A binder for this site on a class III aminotransferase from Alphaproteobacteria faces a mixed surface. Aliphatic and aromatic side chains lie beside charged arginines and exposed loop backbone, so covering the nonpolar patches also means accommodating polar groups that would otherwise interact with water.

Target sequence: MACAVAHENLVIIEREHLVEKAGQSGAILHRALASIIGDHPLVGEIRGIGLLAGIELVRDRQSRSAYPLEMGLCSHIANAVLMKGVIIRPTGNSLVICPPFIITEAEIDRIVSALAQGLDEVYAQIQKG

Starting minibinder, 63 residues: SPMREMLRKDFIGAVANLAFIALMVEEDDELSDDEKEEILEELSEYLKAEVEFFVEKYSEANH

A model of the two together, with the target as the first chain:
Amino acid sequence: MACAVAHENLVIIEREHLVEKAGQSGAILHRALASIIGDHPLVGEIRGIGLLAGIELVRDRQSRSAYPLEMGLCSHIANAVLMKGVIIRPTGNSLVICPPFIITEAEIDRIVSALAQGLDEVYAQIQKG
Amino acid sequence: SPMREMLRKDFIGAVANLAFIALMVEEDDELSDDEKEEILEELSEYLKAEVEFFVEKYSEANH
Repeated sequence: MACAVAHENLVIIEREHLVEKAGQSGAILHRALASIIGDHPLVGEIRGIGLLAGIELVRDRQSRSAYPLEMGLCSHIANAVLMKGVIIRPTGNSLVICPPFIITEAEIDRIVSALAQGLDEVYAQIQKG
Repeated sequence: SPMREMLRKDFIGAVANLAFIALMVEEDDELSDDEKEEILEELSEYLKAEVEFFVEKYSEANH
């Protein structure tokens, strides 16, 4: 096992002009993420460039503290989202979305909707515990 | 297997996406050389993560 788990929270590039240069699909993706999951209790910072997006997971949005990595929060969310037919990448304490550049707006909406549903499901499970 | 096919298509799409972004960054007129290097290094870390994710999930898909 590589040391990818401890510090593989990939740095998310937050440059709005680069999002625009990556084309309309990148702008659509980031706007949908901000609109649909940007205020979710589990979601901290959303960063990216073009059709690459990283979603930081938090326990507390104010302090930006995280759940322990051994909890496997990212993997639980990725599994919930996979059950909806969408692959996202758990990387450290972040979820990464890296779709093909030929993706359509409808497909972007499907990805973000599945992610929102997975976040809601896993959050509900955390609240029961 | 259907899972392996899904994983292959996802991997190819992700790698192509990262390559496209790297090309756009390299050709950008508004970024400094230092900014380009920083962004390209970050993209290389994403590529490493994509390869590791694919290898792990692909090997698991027939178990």

Two binder helices meet the site. The first runs from target Ile87 across the Cys98 to Phe101 loop toward Ala22, while the second lies against target Leu52, Val96 and the region around Arg89. All structures are models, and every effect on binding is computed from them rather than measured. Each variant is compared with its parent, the best design up to that point.

## Variant 1: position 24

Mutating Met24 to Phe in the binder's first helix leaves the ranking about the same. Methionine rests against target Ala22, whereas the ring only grazes it. The larger, stiffer side chain apparently finds no extra surface to cover, and Met24 stays.

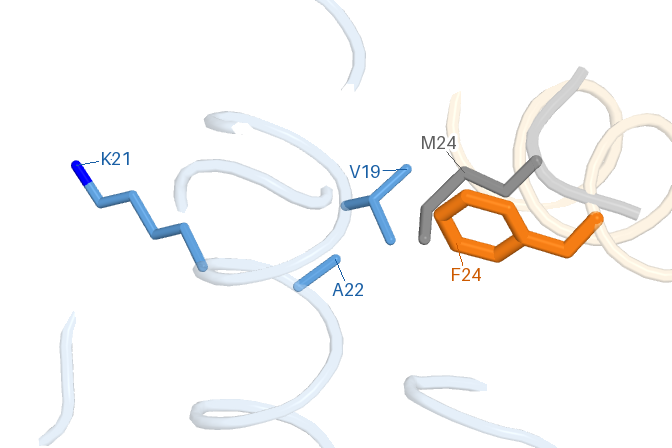
Met24 to Phe near target Val19, Lys21 and Ala22, with the old side chain gray, the new one orange and target residues blue. Dashes in these pictures mark polar contacts in a single prediction; some don't hold up in repeat predictions, and the text doesn't count them.

## Variant 2: position 10

Asp10 to Tyr, in the first helix, is predicted to boost binding greatly. Aspartate contacts target Ile87 and forms a salt bridge with Arg89. Tyrosine gives up the bridge but stays against Ile87, while binder Met3 and Leu7 gain contacts with target Leu82 and Ile87, respectively. A broader nonpolar cluster probably outweighs the lost charge pair. This variant becomes the parent.

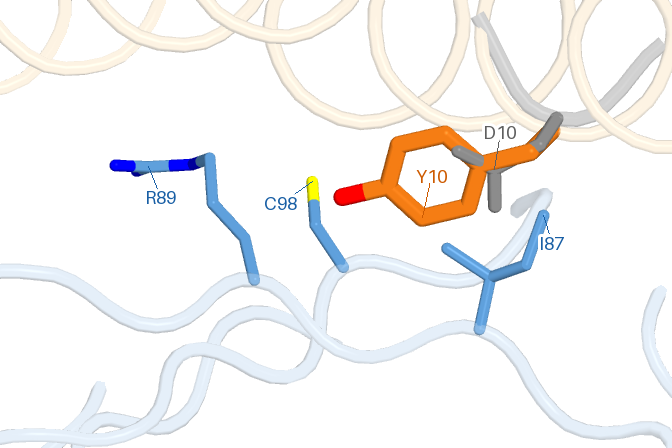
Asp10 to Tyr beside target Ile87, Arg89 and Cys98.

## Variant 3: positions 3 and 27

Met3 to Arg and Glu27 to Lys, at opposite ends of the first helix, together rank far lower. Arginine still meets target Leu82, lysine loses glutamate's marginal contact with target Lys21, and binder Met24 settles against target Ala22. A charge beside leucine may be costly, as may repulsion between the lysines, but neither effect is isolated. Both mutations are dropped.

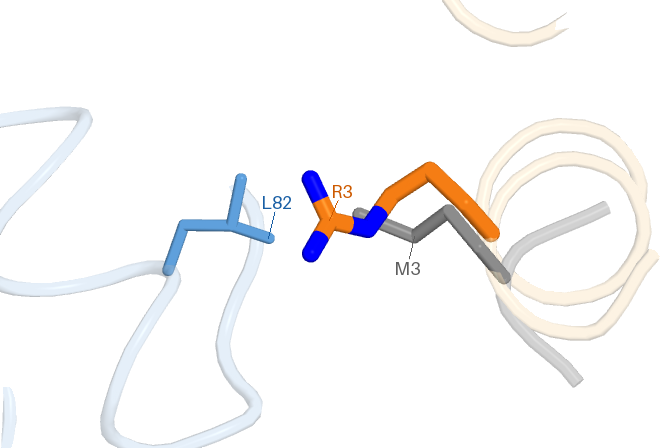
Met3 to Arg next to target Leu82.

## Variant 4: positions 10 and 17

Combining Tyr10 to Lys with Asn17 to Gln in the first helix is predicted to diminish binding sharply. In the parent, Tyr10 covers target Ile87, and Asn17 nestles against target Cys98 while hydrogen bonding to the backbone of Leu51 and Pro99. The variant cannot be placed reliably. Glutamine's extra methylene could misalign the amide, or lysine could disrupt the nonpolar cluster. The parent stands.

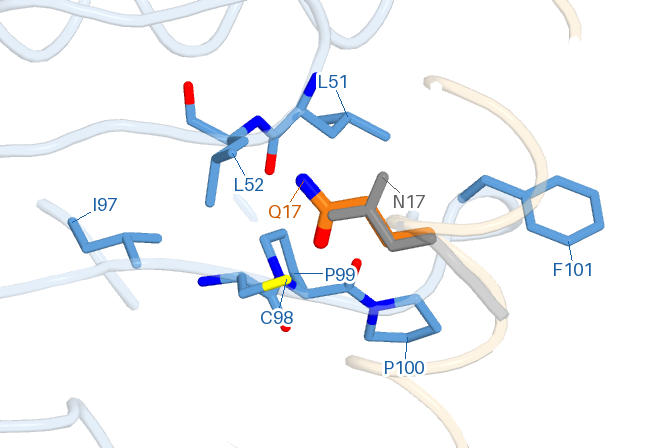
Asn17 to Gln, with the variant laid onto the parent's pose, among target Leu51, Leu52 and Ile97 through Phe101.

## Variant 5: position 21

Ile21 to Leu, in the first helix, makes little difference to predicted binding. Leucine keeps the contact with target Ile49 and adds Leu52, and binder Met24 comes against target Ala22. Either isomer seems to suit this aliphatic patch, and Ile21 is retained.

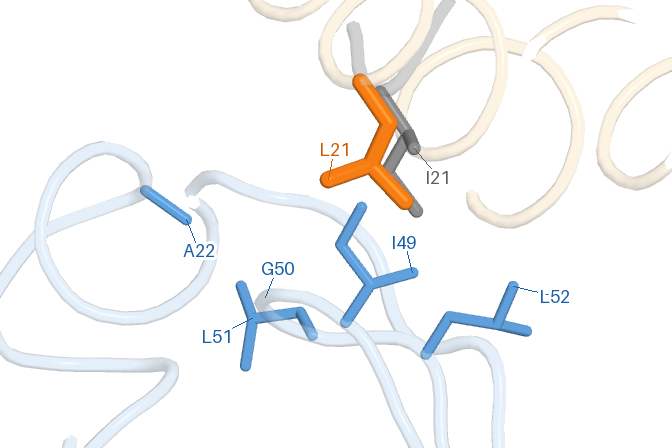
Ile21 to Leu with target Ala22 and Ile49 through Leu52.

## Variant 6: position 49

The design ranks far lower with Ala49 to Val in the second helix. Alanine only brushes target Arg89; valine presses against it, while binder Leu18 loses its contact with target Leu52. Branching close to the backbone may shift the helices or weaken the second one. The mutation is discarded.

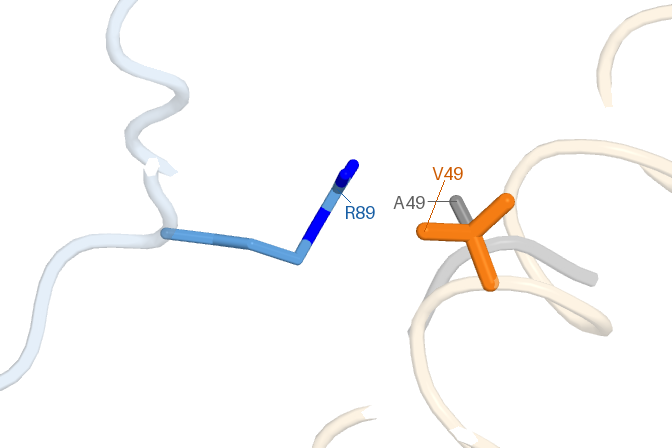
Ala49 to Val beside target Arg89.

## Variant 7: position 18

Leu18 to Phe, midway along the first helix, is predicted to diminish binding greatly. Leucine fits against target Leu52 and Cys98, but the variant has no dependable modelled arrangement. Since both side chains are hydrophobic, the ring's size and flat shape are the likelier difficulty. Leu18 stays.

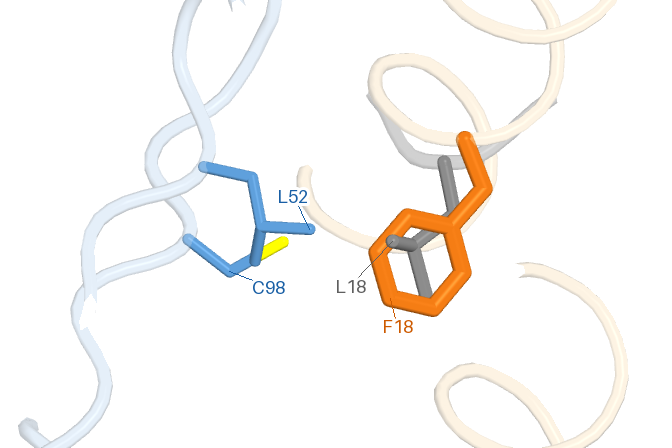
Leu18 to Phe with target Leu52 and Cys98.

## Variant 8: position 53

Changing Phe53 to Leu in the second helix sends the ranking far lower. The parent's ring spans target Ile87, Arg89 and Pro90, whereas the variant's placement is uncertain. Leucine probably cannot cover the same breadth, and it offers arginine no aromatic face. Phe53 is kept.

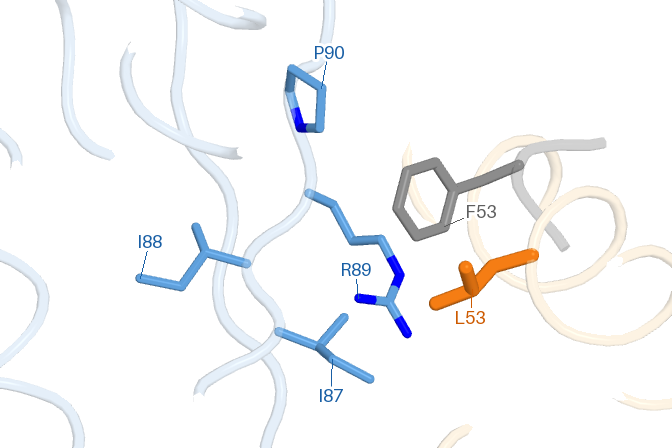
Phe53 to Leu alongside target Ile87, Ile88, Arg89 and Pro90.

## Variant 9: positions 13 and 49

Gly13 to Trp and Ala49 to Trp, one in each helix, rank far below the parent. Glycine lies just within reach of target Cys98, Pro99 and Pro100, as alanine does of target Arg89. No reliable complex emerges with the tryptophans. Either indole might hold the binder away from the surface, and neither is carried forward.

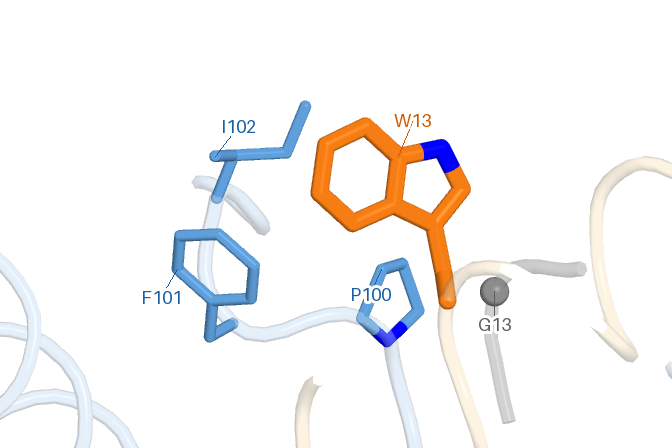
Gly13 to Trp near target Pro100, Phe101 and Ile102.

## Variant 10: positions 13 and 21

Pairing Gly13 to Tyr with Ile21 to Val in the first helix is predicted to diminish binding steeply. The new contacts are unknown because the binder's position is unresolved. Tyrosine may crowd the target's Pro100 loop, which glycine skims, while valine may fall short of target Ile49, which isoleucine reaches. The parent is unchanged.

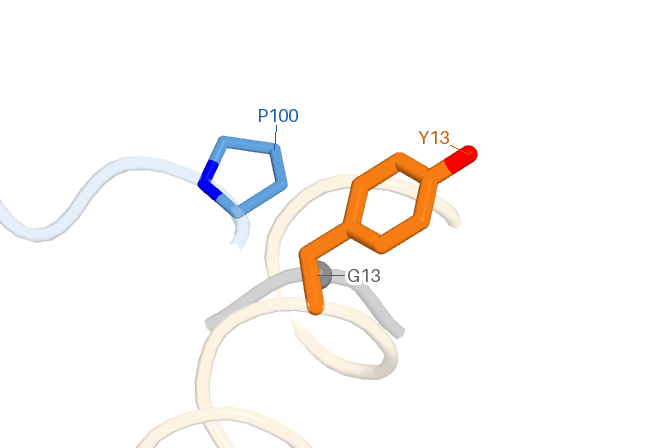
Gly13 to Tyr next to target Pro100.

## Variant 11: position 13

Gly13 to Ala, alone in the first helix, ranks far lower. The added methyl makes firmer contact with target Pro100, but binder Ala16 loses target Phe101, and binder Asn17 loses its packing against target Cys98 and Pro99. Glycine seems to let the helix approach this loop closely, a reading consistent with the tryptophan and tyrosine variants. Gly13 remains.

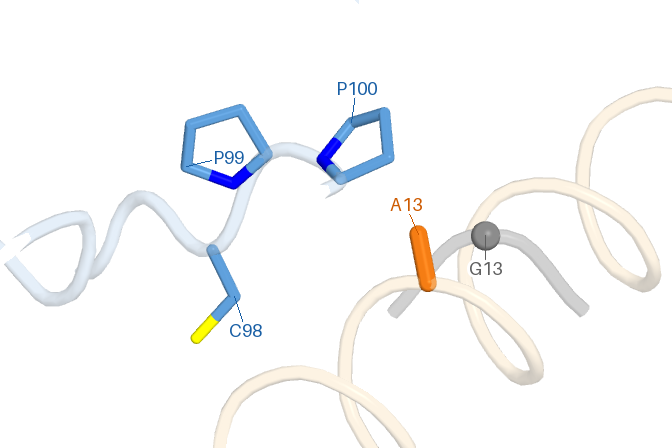
Gly13 to Ala beside target Cys98, Pro99 and Pro100.

## Variant 12: positions 20 and 27

Phe20 to Val together with Glu27 to Met, both in the first helix, is predicted to boost binding. Valine keeps the ring's contact with target Phe101 but gives up Ala22. Where glutamate only grazes target Lys21, methionine lies against target Arg15 and Glu16, and binder Leu23 also gains Arg15. The smaller valine may let the helix settle, or methionine may cover the carbon stems of those charged residues. Their contributions cannot be separated, and both enter the new parent.

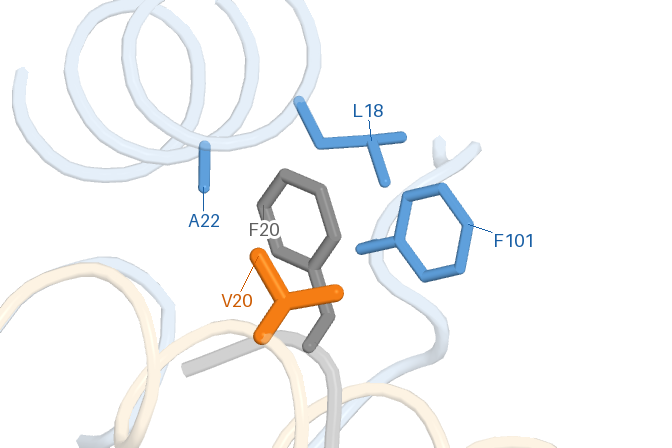
Phe20 to Val among target Leu18, Ala22 and Phe101.

## Variant 13: positions 8 and 16

With Arg8 to Leu and Ala16 to Gly in the first helix, the ranking holds roughly level. Neither residue at position 8 engages the target consistently, and glycine loses alanine's contact with target Phe101. That contact appears dispensable, although compensation by Leu8 cannot be excluded. Neither mutation is adopted.

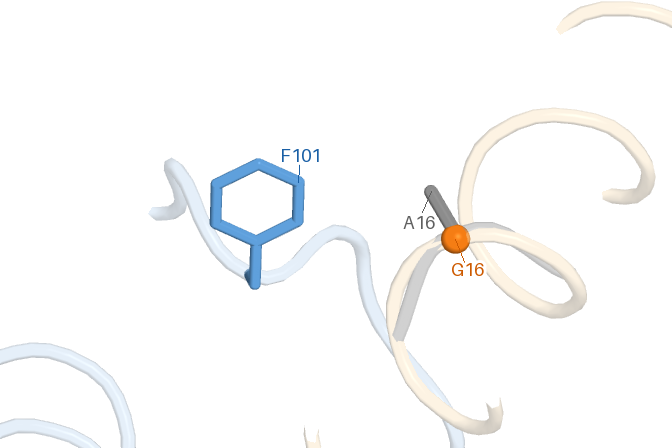
Ala16 to Gly next to target Phe101.

## Variant 14: positions 24 and 61

Met24 to Glu in the first helix, combined with Ala61 to Leu in the binder's tail, ranks far lower. In this parent, methionine covers target Val19 and Gly50; glutamate scarcely reaches target Ala22 and Gly23. Binder Leu23 and Met27 also lose target Arg15 and Glu16, respectively. Position 61 has no lasting target contact in either form, so a charge on the nonpolar patch is the likelier cause, though it is not tested alone. Both mutations are dropped.

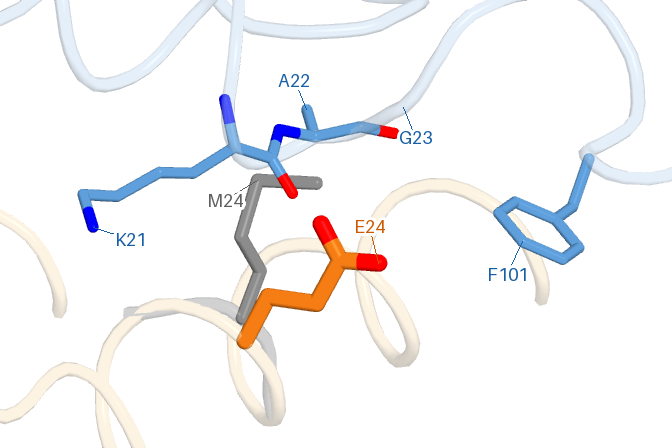
Met24 to Glu, with the parent laid onto the variant's pose, near target Lys21, Ala22, Gly23 and Phe101.

## Variant 15: positions 8 and 49

Arg8 to Leu in the first helix and Ala49 to Glu in the second leave predicted binding essentially unchanged. Position 8 still has no stable target partner, while glutamate turns alanine's glancing contact with target Arg89 into a salt bridge. The cost of stripping water from the charges may offset their attraction. The parent is retained.

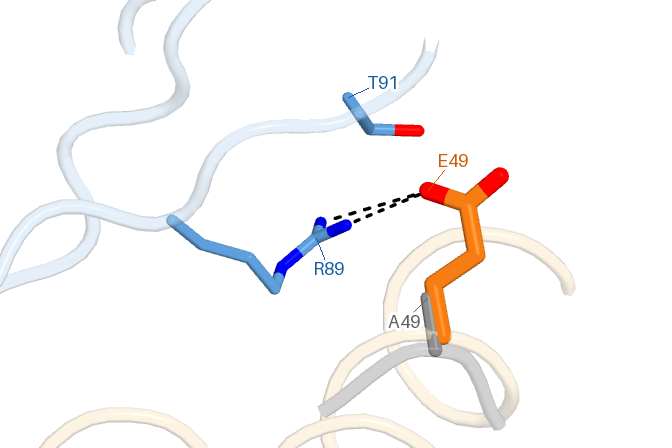
Ala49 to Glu with target Arg89 and Thr91.

## Variant 16: position 49

On its own, Ala49 to Glu ranks about level with the parent. Glutamate lies along target Arg89 and forms a salt bridge, perhaps adding little because binder Glu50 already pairs with that arginine. Its tolerance suggests that size alone does not explain the valine result, although the parents differ. Ala49 stays.

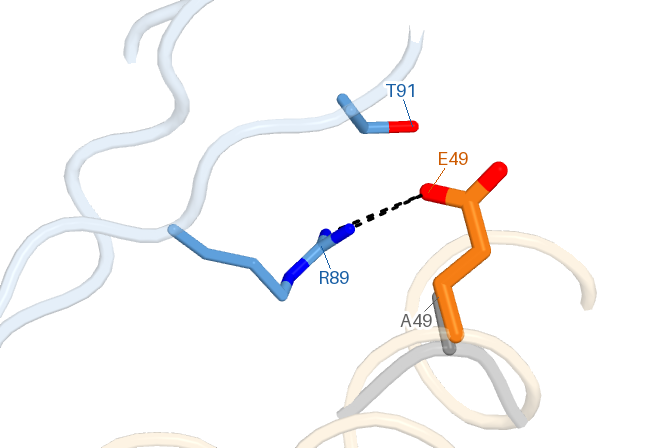
Ala49 to Glu as a single mutation, beside target Arg89 and Thr91.

## The final design and the site's preferences

The best design is variant 12, which carries Asp10 to Tyr, Phe20 to Val and Glu27 to Met. It ranks far higher than the starting design, and its interface is predicted with confidence.

Final sequence: SPMREMLRKYFIGAVANLAVIALMVEMDDELSDDEKEEILEELSEYLKAEVEFFVEKYSEANH

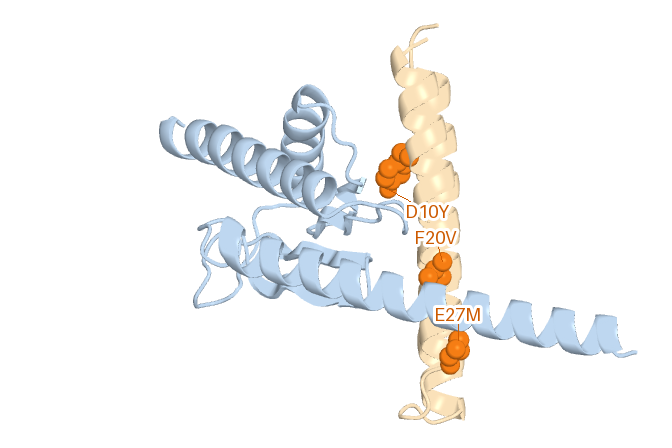
The final complex, with the target pale blue, the binder pale orange, and binder Tyr10, Val20 and Met27 as orange spheres.

The predictions favor a closely fitted center with nonpolar contacts on both sides. At the center, they favor glycine at binder position 13 beside the target's Pro100 loop, leucine at 18 against target Leu52 and Cys98, and probably asparagine at 17 for its hydrogen bonds to the target backbone. On one side, aromatic residues at 10 and 53 cover target Ile87, supported by binder Met6 and Leu7, while binder Glu50 pairs with target Arg89. On the other, isoleucine or leucine at 21 suits target Ile49, methionine or phenylalanine serves at 24, and binder Val20 with Met27 extends the interface to target Arg15 and Glu16.

The predictions disfavor even a methyl at binder position 13, a ring at 18, leucine at 53 and valine at 49. Less certainly, because those mutations come in pairs, they also disfavor lysine at 10 and charges at 3 and 24. An added contact is expected to help only if the neighboring packing survives, and even then it may bring no gain.